# Reading an antibody interface on a Malassezia Roadblock/LAMTOR2 protein

The starting design is an antibody Fv set against a Roadblock/LAMTOR2 domain-containing protein from Malassezia. Nothing here rests on measurement: every structure and every effect on binding is predicted.

Target: MASAVPRPGEAPDEAVQILAHLTQHRQVRGCVTLTTDGRVLWSGGAAFVAGEGEATDALERVVQFVRDMLDVVTRHVDEVEADDELSLLRVRTKKYELLVTPSQKYVLVVMQEPGSG

Starting design: VH: EVQLQESGPSLVKPSQTLSLTCSVTGDYINMKTWSWIRKFPGNKLEYMGYITLFGKTYYHPSLKSRISITRDTSKNQYYLQLNSVTTEDTATYYCARGRLAYWGQGTSVTVSS VL: DIVLTQSPATLSVTPGDSVSLSCRASQSIFSPLHWYQQKSHESPRLLIKYAKKLQSGIPSRFSGSGSGTDFTLSINSVETEDFGMYFCQQSYGVLVTFGGGTKLEIK

The two are predicted to dock like this:
Amino acid sequence: MASAVPRPGEAPDEAVQILAHLTQHRQVRGCVTLTTDGRVLWSGGAAFVAGEGEATDALERVVQFVRDMLDVVTRHVDEVEADDELSLLRVRTKKYELLVTPSQKYVLVVMQEPGSG
Amino acid sequence: EVQLQESGPSLVKPSQTLSLTCSVTGDYINMKTWSWIRKFPGNKLEYMGYITLFGKTYYHPSLKSRISITRDTSKNQYYLQLNSVTTEDTATYYCARGRLAYWGQGTSVTVSS
Amino acid sequence: DIVLTQSPATLSVTPGDSVSLSCRASQSIFSPLHWYQQKSHESPRLLIKYAKKLQSGIPSRFSGSGSGTDFTLSINSVETEDFGMYFCQQSYGVLVTFGGGTKLEIK
């Protein structure tokens, strides 16, 4: 069972609620919401949350990987085409796929089975 | 369209801290790279540093002990703070979007007693 | 850090002359080298990015060449509006640097 608890004094965001629903899909291993400062706001799904609600070792590794990728991409994307910005970063490996979607308030991360669409 | 506007004092005394604001309109600062650059009276340019996604900063080595670049995403502003200024910090200061080239108009700062 | 050395420091020419401005990098940087023009009391204007890509709205008399360590900005038939400062900038490294500039002035 995925466990995600909002911080005290903070109502669950609609994006967090959507991600919690996505972790119920069979091809989704987990989801993460990062703040604009790159901190984990919410995490869910078996890849990132153990049965007792503890963060898995994979959570830290994936989040650090995402932070590093986004740092490089966002420094250069508008150097390829003027006034451009990142809308979606997709990484597919032999073992998993990451979908990374920045927004004004959050960075949304979905870890899923490779080739899930 | 994106507009960048520098603001702050035009005169600062030696040993004080120079503080400048860049106000950004027409875009959100949260997910992009934002820079500070200065031009000295002798027409030399120095890329002072930049702040990226998640608030990570990169500074020119000669300034690293004195410089701070920060942001306030709720005000859509980012800031330059340069401590312990001397007359050698007299320059025109520009804010810029990205590392290449969408520059503000610049603001002239003189460091003098 | 990557040092960019521009030469000459000053280039005095008559309108109609063709000129070349040099920028040398302290290490190989492939192609992320950019050229700017700055006239008095104006912000720098990007002319060429990635050594050779002329920017929209820049006259075709400007061109760039080079890769690695040696880069050149060329101006065919200098016009009176071309006088001013020219800077190279590298973005290969995490720390962006500028060259010392070349002043193009009327003879």

The prefixes H: and L: mark the binder's heavy and light chains, and residues without a prefix belong to the target. Numbering runs sequentially along each chain.

CDR-H2 lies against the target helix bearing Leu70 and Asp71 and the loop around Thr36. CDR-H1 reaches Glu85, Pro102 and Gln104, while CDR-H3 and the light chain meet the acidic stretch from Glu79 to Asp83. Each candidate is compared with the parent sequence, the best design so far.

## CDR-H2 and the surrounding loops

Problem 1. Do H:Y28L and H:L53Q make the binder–target association less stable?

Solution. Yes, it is predicted to be less stable. In the parent, H:Tyr28 rests on Gln104, and H:Leu53 on Leu70 and Thr74. The candidate has no reliable pose, so its contacts are unknown, but a polar glutamine may suit that largely nonpolar patch poorly. The parent stays.

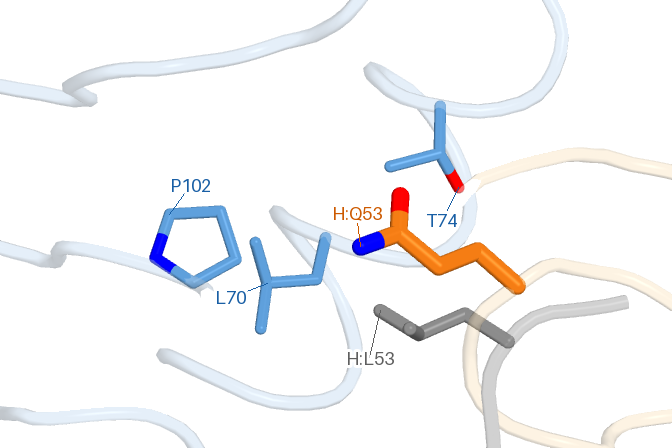
H:L53Q beside Leu70, Thr74 and Pro102, with the old side chain gray, the new one orange and target residues blue. Here and below, any dashes link polar atoms that lie close in one sampled model; the description keeps to bonds found in a majority of the models.

Problem 2. Is binding better after H:Y28W and L:Y50D, or not?

Solution. Not better; predicted binding is about the same. Tryptophan lies against Gln104 as tyrosine does. L:Asp50 only grazes Glu79, where L:Tyr50 packs, suggesting that this light-chain contact is not essential. Neither mutation is kept.

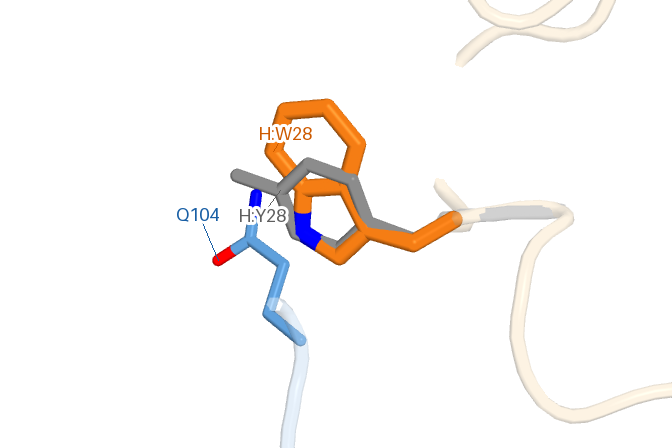
H:Y28W beside Gln104.

Problem 3. Do H:F54H and L:Y50K make this binder stickier to the target?

Solution. No, it is predicted to be far less sticky, and the model cannot place it with confidence. The parent's H:Phe54 nestles among Thr36, Asp37, Gly38, Arg67, Leu70 and Val107, a site that may disfavor the more polar histidine. The ring against Glu79 is also replaced, so the cause is uncertain.

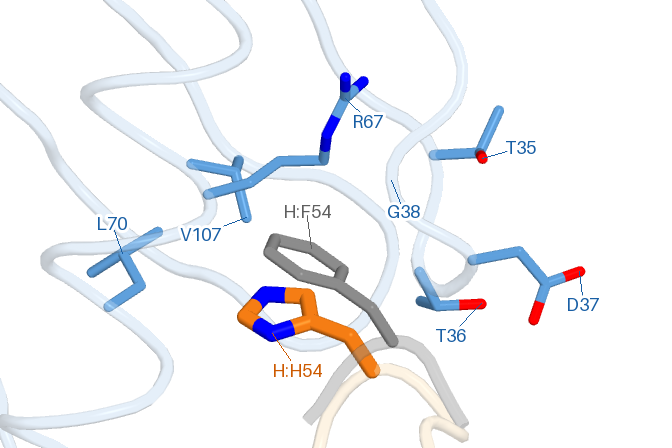
H:F54H, laid onto the parent's pose, near Thr36, Gly38, Arg67, Leu70 and Val107.

Problem 4. Is the candidate with H:L53F and H:G98A predicted to bind more strongly?

Solution. No, it appears to bind far more weakly, with no dependable pose. A rigid ring may crowd Leu70 and Thr74. H:Gly98 hardly reaches Asp78, but an added methyl could restrict the shape of CDR-H3.

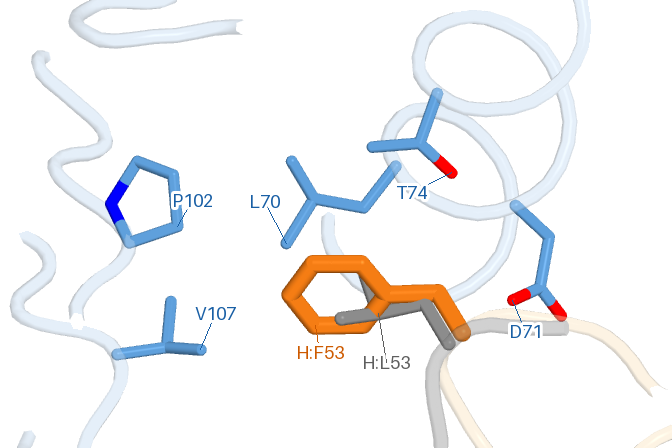
H:L53F beside Leu70, Thr74 and Pro102.

Problem 5. Do H:T52Q and H:F54K leave binding unchanged?

Solution. No, predicted binding falls sharply, and the pose is unresolved. The parent's short H:Thr52 hydrogen-bonds to Asp71 and leans on Arg75; glutamine may be too long to do the same. Lysine could also bring an unwelcome charge near Leu70 and Arg67.

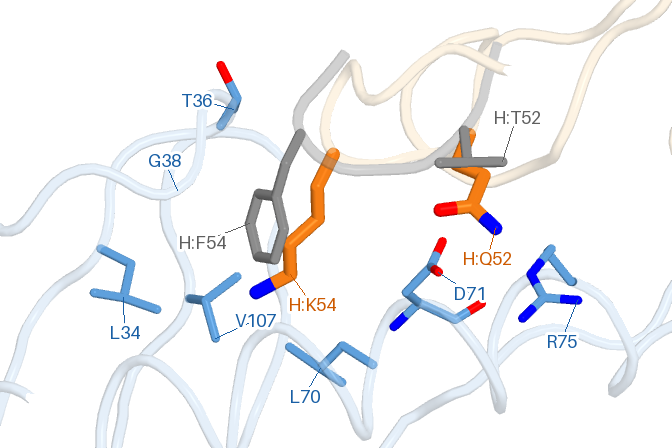
H:F54K and H:T52Q, laid onto the parent's pose, near Thr36, Leu70, Asp71 and Arg75.

Problem 6. Do H:F54L and H:Y58H make the association less stable?

Solution. No, it is predicted to become more stable. H:Leu54 still touches Gly38, Arg67 and Leu70, though it gives up the other contacts, including a backbone hydrogen bond with Thr36. H:His58 preserves the hydrogen bond to Asp71.

Meanwhile, H:Asn30 gains a bond to the Ser103 backbone and packing on Gln104, and H:Met31 trades Val107 for Glu85. The smaller side chains may let CDR-H1 settle differently, although neither can be credited alone. Both enter the parent sequence.

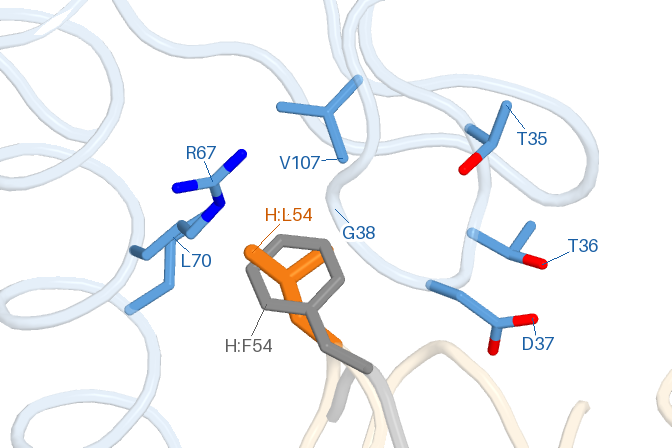
H:F54L among Thr36, Gly38, Arg67, Leu70 and Val107.

Problem 7. Is binding better after H:L53F and H:L54F, or not?

Solution. Not better; it is predicted to be much worse, and no convincing pose emerges. The parent's leucines cover Thr74 and Pro102, and Gly38, Arg67 and Leu70, respectively. The starting design accommodates H:Phe54, so suspicion falls on H:Phe53, which also features in Problem 4.

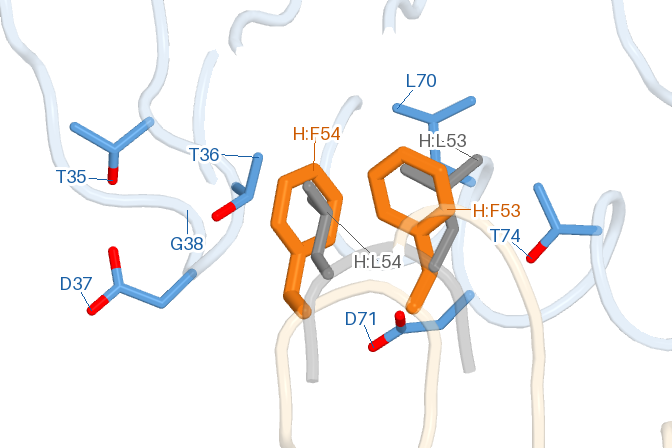
H:L54F and H:L53F near Thr36, Gly38, Leu70 and Thr74.

Problem 8. Do H:M31I and H:L54H make the binder stickier?

Solution. No, far less sticky by prediction, again without a trustworthy pose. Branched isoleucine may not follow methionine's path along Glu85, Pro102 and Ser103. H:His54 recurs from Problem 3, which strengthens the inference that its site prefers a nonpolar occupant.

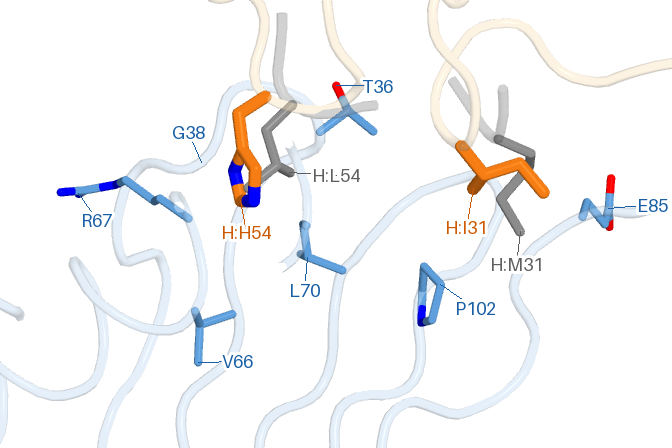
H:L54H and H:M31I, laid onto the parent's pose, near Gly38, Leu70, Glu85 and Pro102.

## The acidic stretch and its flanks

Problem 9. Is the candidate with H:Y28N and H:R97K predicted to bind more strongly?

Solution. No, it appears to bind much more weakly. H:Asn28 replaces packing on Gln104 with a hydrogen bond, and H:Lys97 keeps the salt bridge to Asp83 but loses arginine's packing there. Backbone bonds from H:Asn30 to Ser103 and from L:Lys49 to Glu79 also disappear. These modest changes do not fully explain so large a drop.

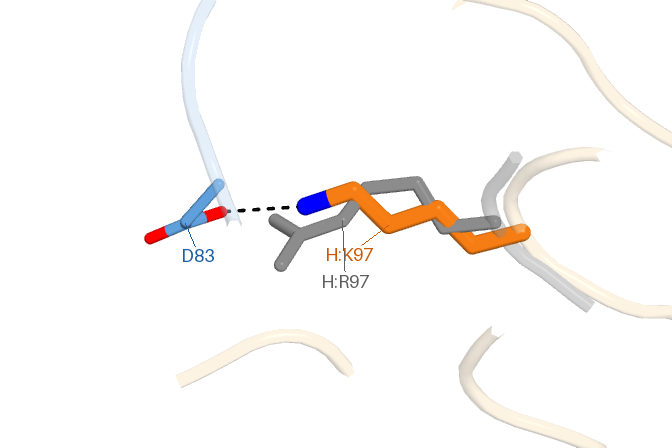
H:R97K beside Asp83.

Problem 10. Do H:L53M and L:K49R leave binding unchanged?

Solution. No, predicted binding goes up. Flexible H:Met53 reaches Leu70 while retaining Thr74 and Pro102. In the framework, L:Arg49 keeps lysine's bond to the Glu79 backbone, adds one to the Val80 backbone and lies along Glu81 and Ala82. L:Ser91 also gains a hydrogen bond to Glu79. Either longer side chain could be responsible, and both are carried forward.

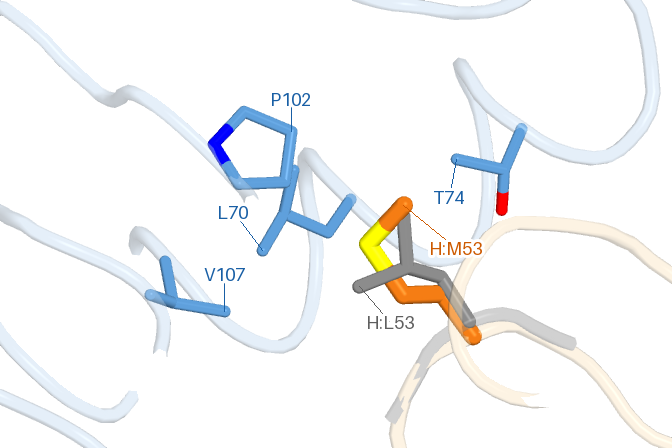
H:L53M beside Leu70, Thr74, Pro102 and Val107.

Problem 11. Do H:K32R and H:Y102G make the association less stable?

Solution. No, the modelled association becomes more stable. H:Lys32 pairs with Glu85 alone, whereas arginine's broad, charged tip also bridges to Asp78 and bonds to the Asp84 backbone. H:Tyr102 only brushes Asp83, and glycine makes no lasting contact. Arginine is the likelier contributor, though it is not tested alone. Both mutations join the parent.

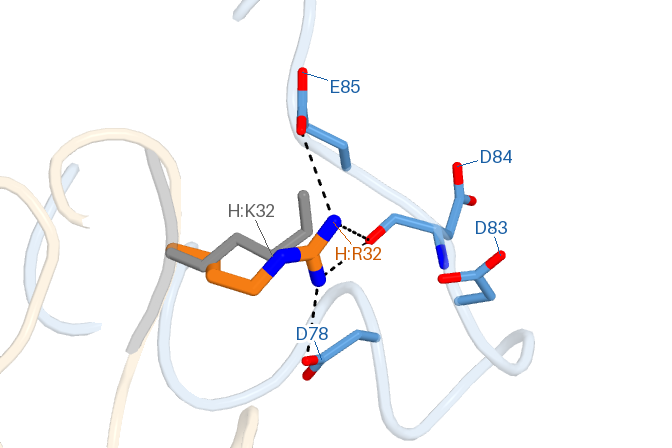
H:K32R among Asp78, Asp83, Asp84 and Glu85.

Problem 12. Is binding better after H:L54D and H:R99N, or not?

Solution. Not better; the prediction is far worse, with no settled pose. Aspartate would put a charge against Leu70. The parent's H:Arg99 packs along Arg75 and Glu79, hydrogen-bonds to His76 and the Arg75 backbone, and forms a salt bridge with Glu79. Short, neutral asparagine is unlikely to replace all that.

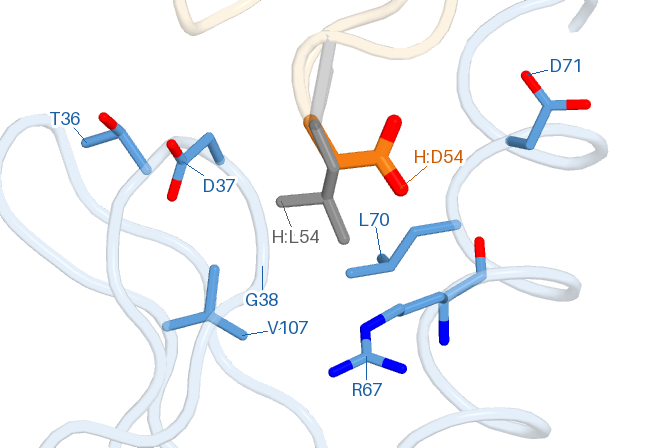
H:L54D, laid onto the parent's pose, near Asp37, Gly38, Arg67 and Leu70.

## CDR-H3 at the target helix

Problem 13. Do H:T52V and H:R99P make the binder stickier?

Solution. No, it is computed to be much less sticky. Valine still touches Asp71 but lacks the hydroxyl needed to bond with it. Proline retains only packing on Glu79. New hydrogen bonds from H:Arg32, H:Tyr50 and L:Tyr50 apparently cannot offset these losses.

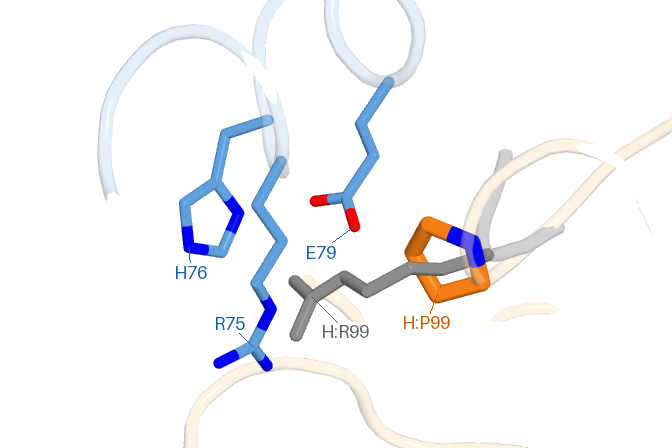
H:R99P beside Arg75, His76 and Glu79.

Problem 14. Is the candidate with H:M53I and H:R99Q predicted to bind more strongly?

Solution. No, it appears to bind far more weakly. Isoleucine touches the same residues as methionine. Glutamine keeps the bond to the Arg75 backbone and gains a main-chain bond to Asp78, but loses the His76 bond and the Glu79 salt bridge. H:Leu100 also leaves Glu79, and H:Thr33 loses its bond to the Thr74 backbone. The missing arginine is the more visible suspect.

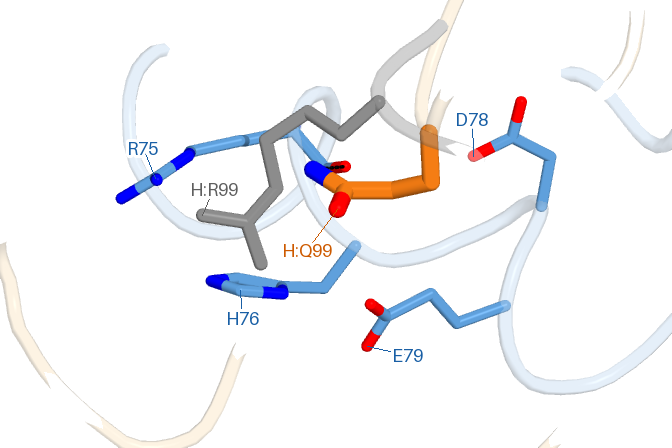
H:R99Q beside Arg75, His76, Asp78 and Glu79.

## Across CDR-H1, CDR-H2 and the third loops

Problem 15. Do H:M31T and H:R97K leave binding unchanged?

Solution. No, predicted binding goes down. Threonine scarcely reaches Glu85 and leaves Pro102 and Ser103 behind, probably because it is too short. H:Lys97 retains the Asp83 salt bridge, but it also appears in Problem 9 and may share responsibility.

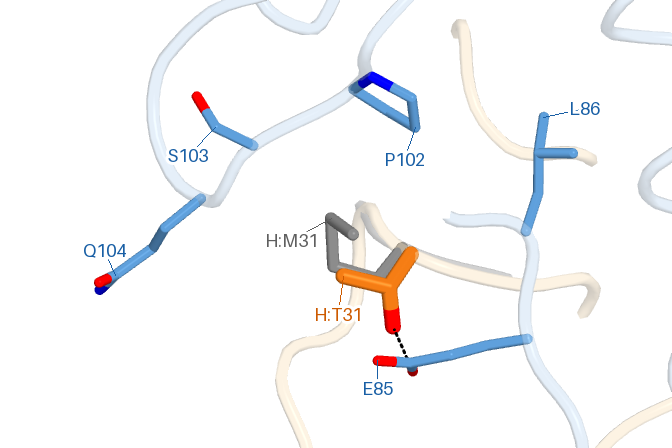
H:M31T near Glu85, Pro102 and Ser103.

Problem 16. Do H:R99G and L:V94L make the association less stable?

Solution. Yes, less stable in the model. Glycine forfeits all of arginine's contacts, offering just a main-chain bond to Asp78, and L:Arg49 loses Val80 and Glu81. Where L:Val94 only skims Arg75, the backbones of L:Leu94 and L:Gly93 now bond to it. That may explain why the decline is milder than with the other replacements of H:Arg99.

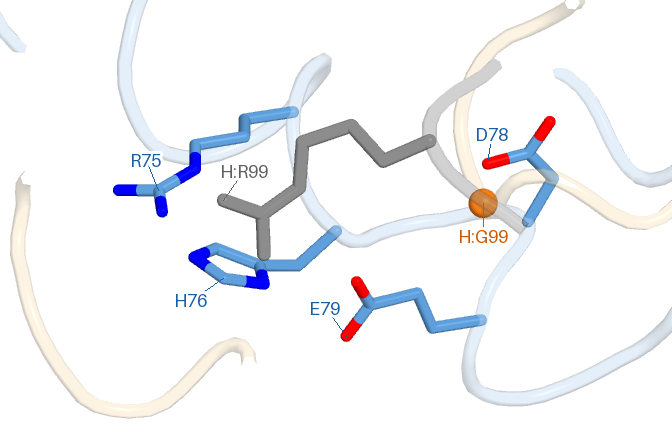
H:R99G beside Arg75, His76, Asp78 and Glu79.

Problem 17. Is binding better after H:N30Y and H:L54I, or not?

Solution. Not better; it is predicted to be worse. H:Tyr30 packs against Thr36, Ser103 and Gln104 and still bonds to the Ser103 backbone, but loses asparagine's bond to the Gln104 backbone. H:Ile54 touches only Gly38, losing Arg67 and Leu70, so branching may matter as well as nonpolar character.

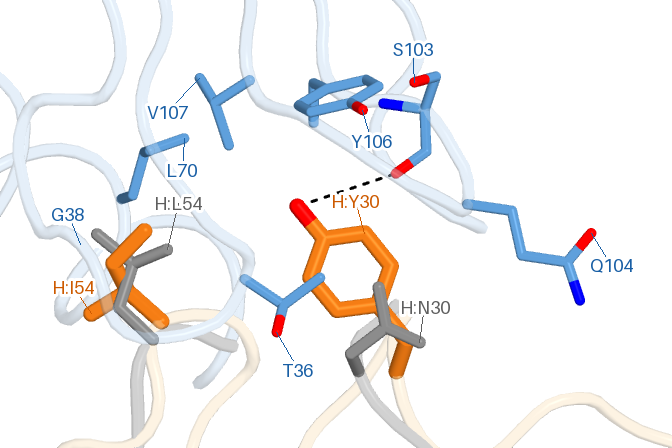
H:L54I and H:N30Y near Thr36, Gly38, Leu70, Ser103 and Gln104.

## What the target asks of a binder

The best design is the candidate from Problem 11, which carries H:K32R, H:L53M, H:F54L, H:Y58H, H:Y102G and L:K49R. It is predicted to bind far better than the start, with a confidently modelled interface.

Final design: VH: EVQLQESGPSLVKPSQTLSLTCSVTGDYINMRTWSWIRKFPGNKLEYMGYITMLGKTHYHPSLKSRISITRDTSKNQYYLQLNSVTTEDTATYYCARGRLAGWGQGTSVTVSS VL: DIVLTQSPATLSVTPGDSVSLSCRASQSIFSPLHWYQQKSHESPRLLIRYAKKLQSGIPSRFSGSGSGTDFTLSINSVETEDFGMYFCQQSYGVLVTFGGGTKLEIK

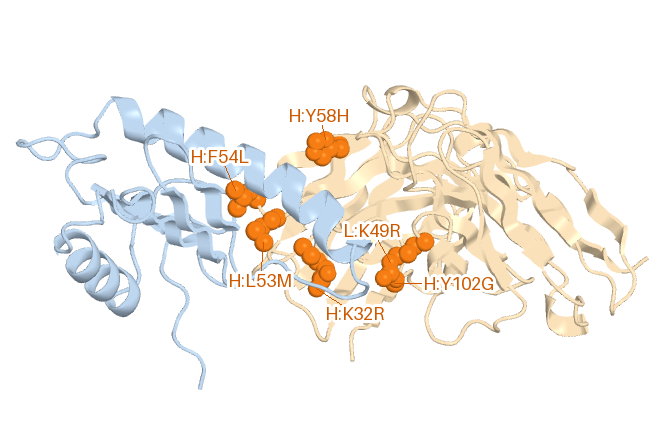
The final complex, with the target pale blue, the binder pale orange and side chains that differ from the start as orange spheres.

Because mutations come in pairs, preferences at single positions are inferences. Along the acidic stretch, the predictions favor arginines: H:Arg32 for Asp78 and Glu85, H:Arg97 for Asp83, H:Arg99 for His76 and Glu79, and L:Arg49 for the backbone of Glu79 and Val80.

Around Leu70 and Pro102, they favor flexible nonpolar side chains, namely H:Met31, H:Met53 and H:Leu54. Hydrogen bonds complete the interface, from H:Thr52 and H:His58 to Asp71 and from H:Asn30 to the backbone of Ser103 and Gln104. Either tyrosine or tryptophan appears able to cover Gln104 from H:28.

The predictions argue against polar or charged residues at H:53 and H:54, phenylalanine at H:53, side chains that branch close to the backbone at H:31 and H:54, and any of the tested replacements for H:Arg99.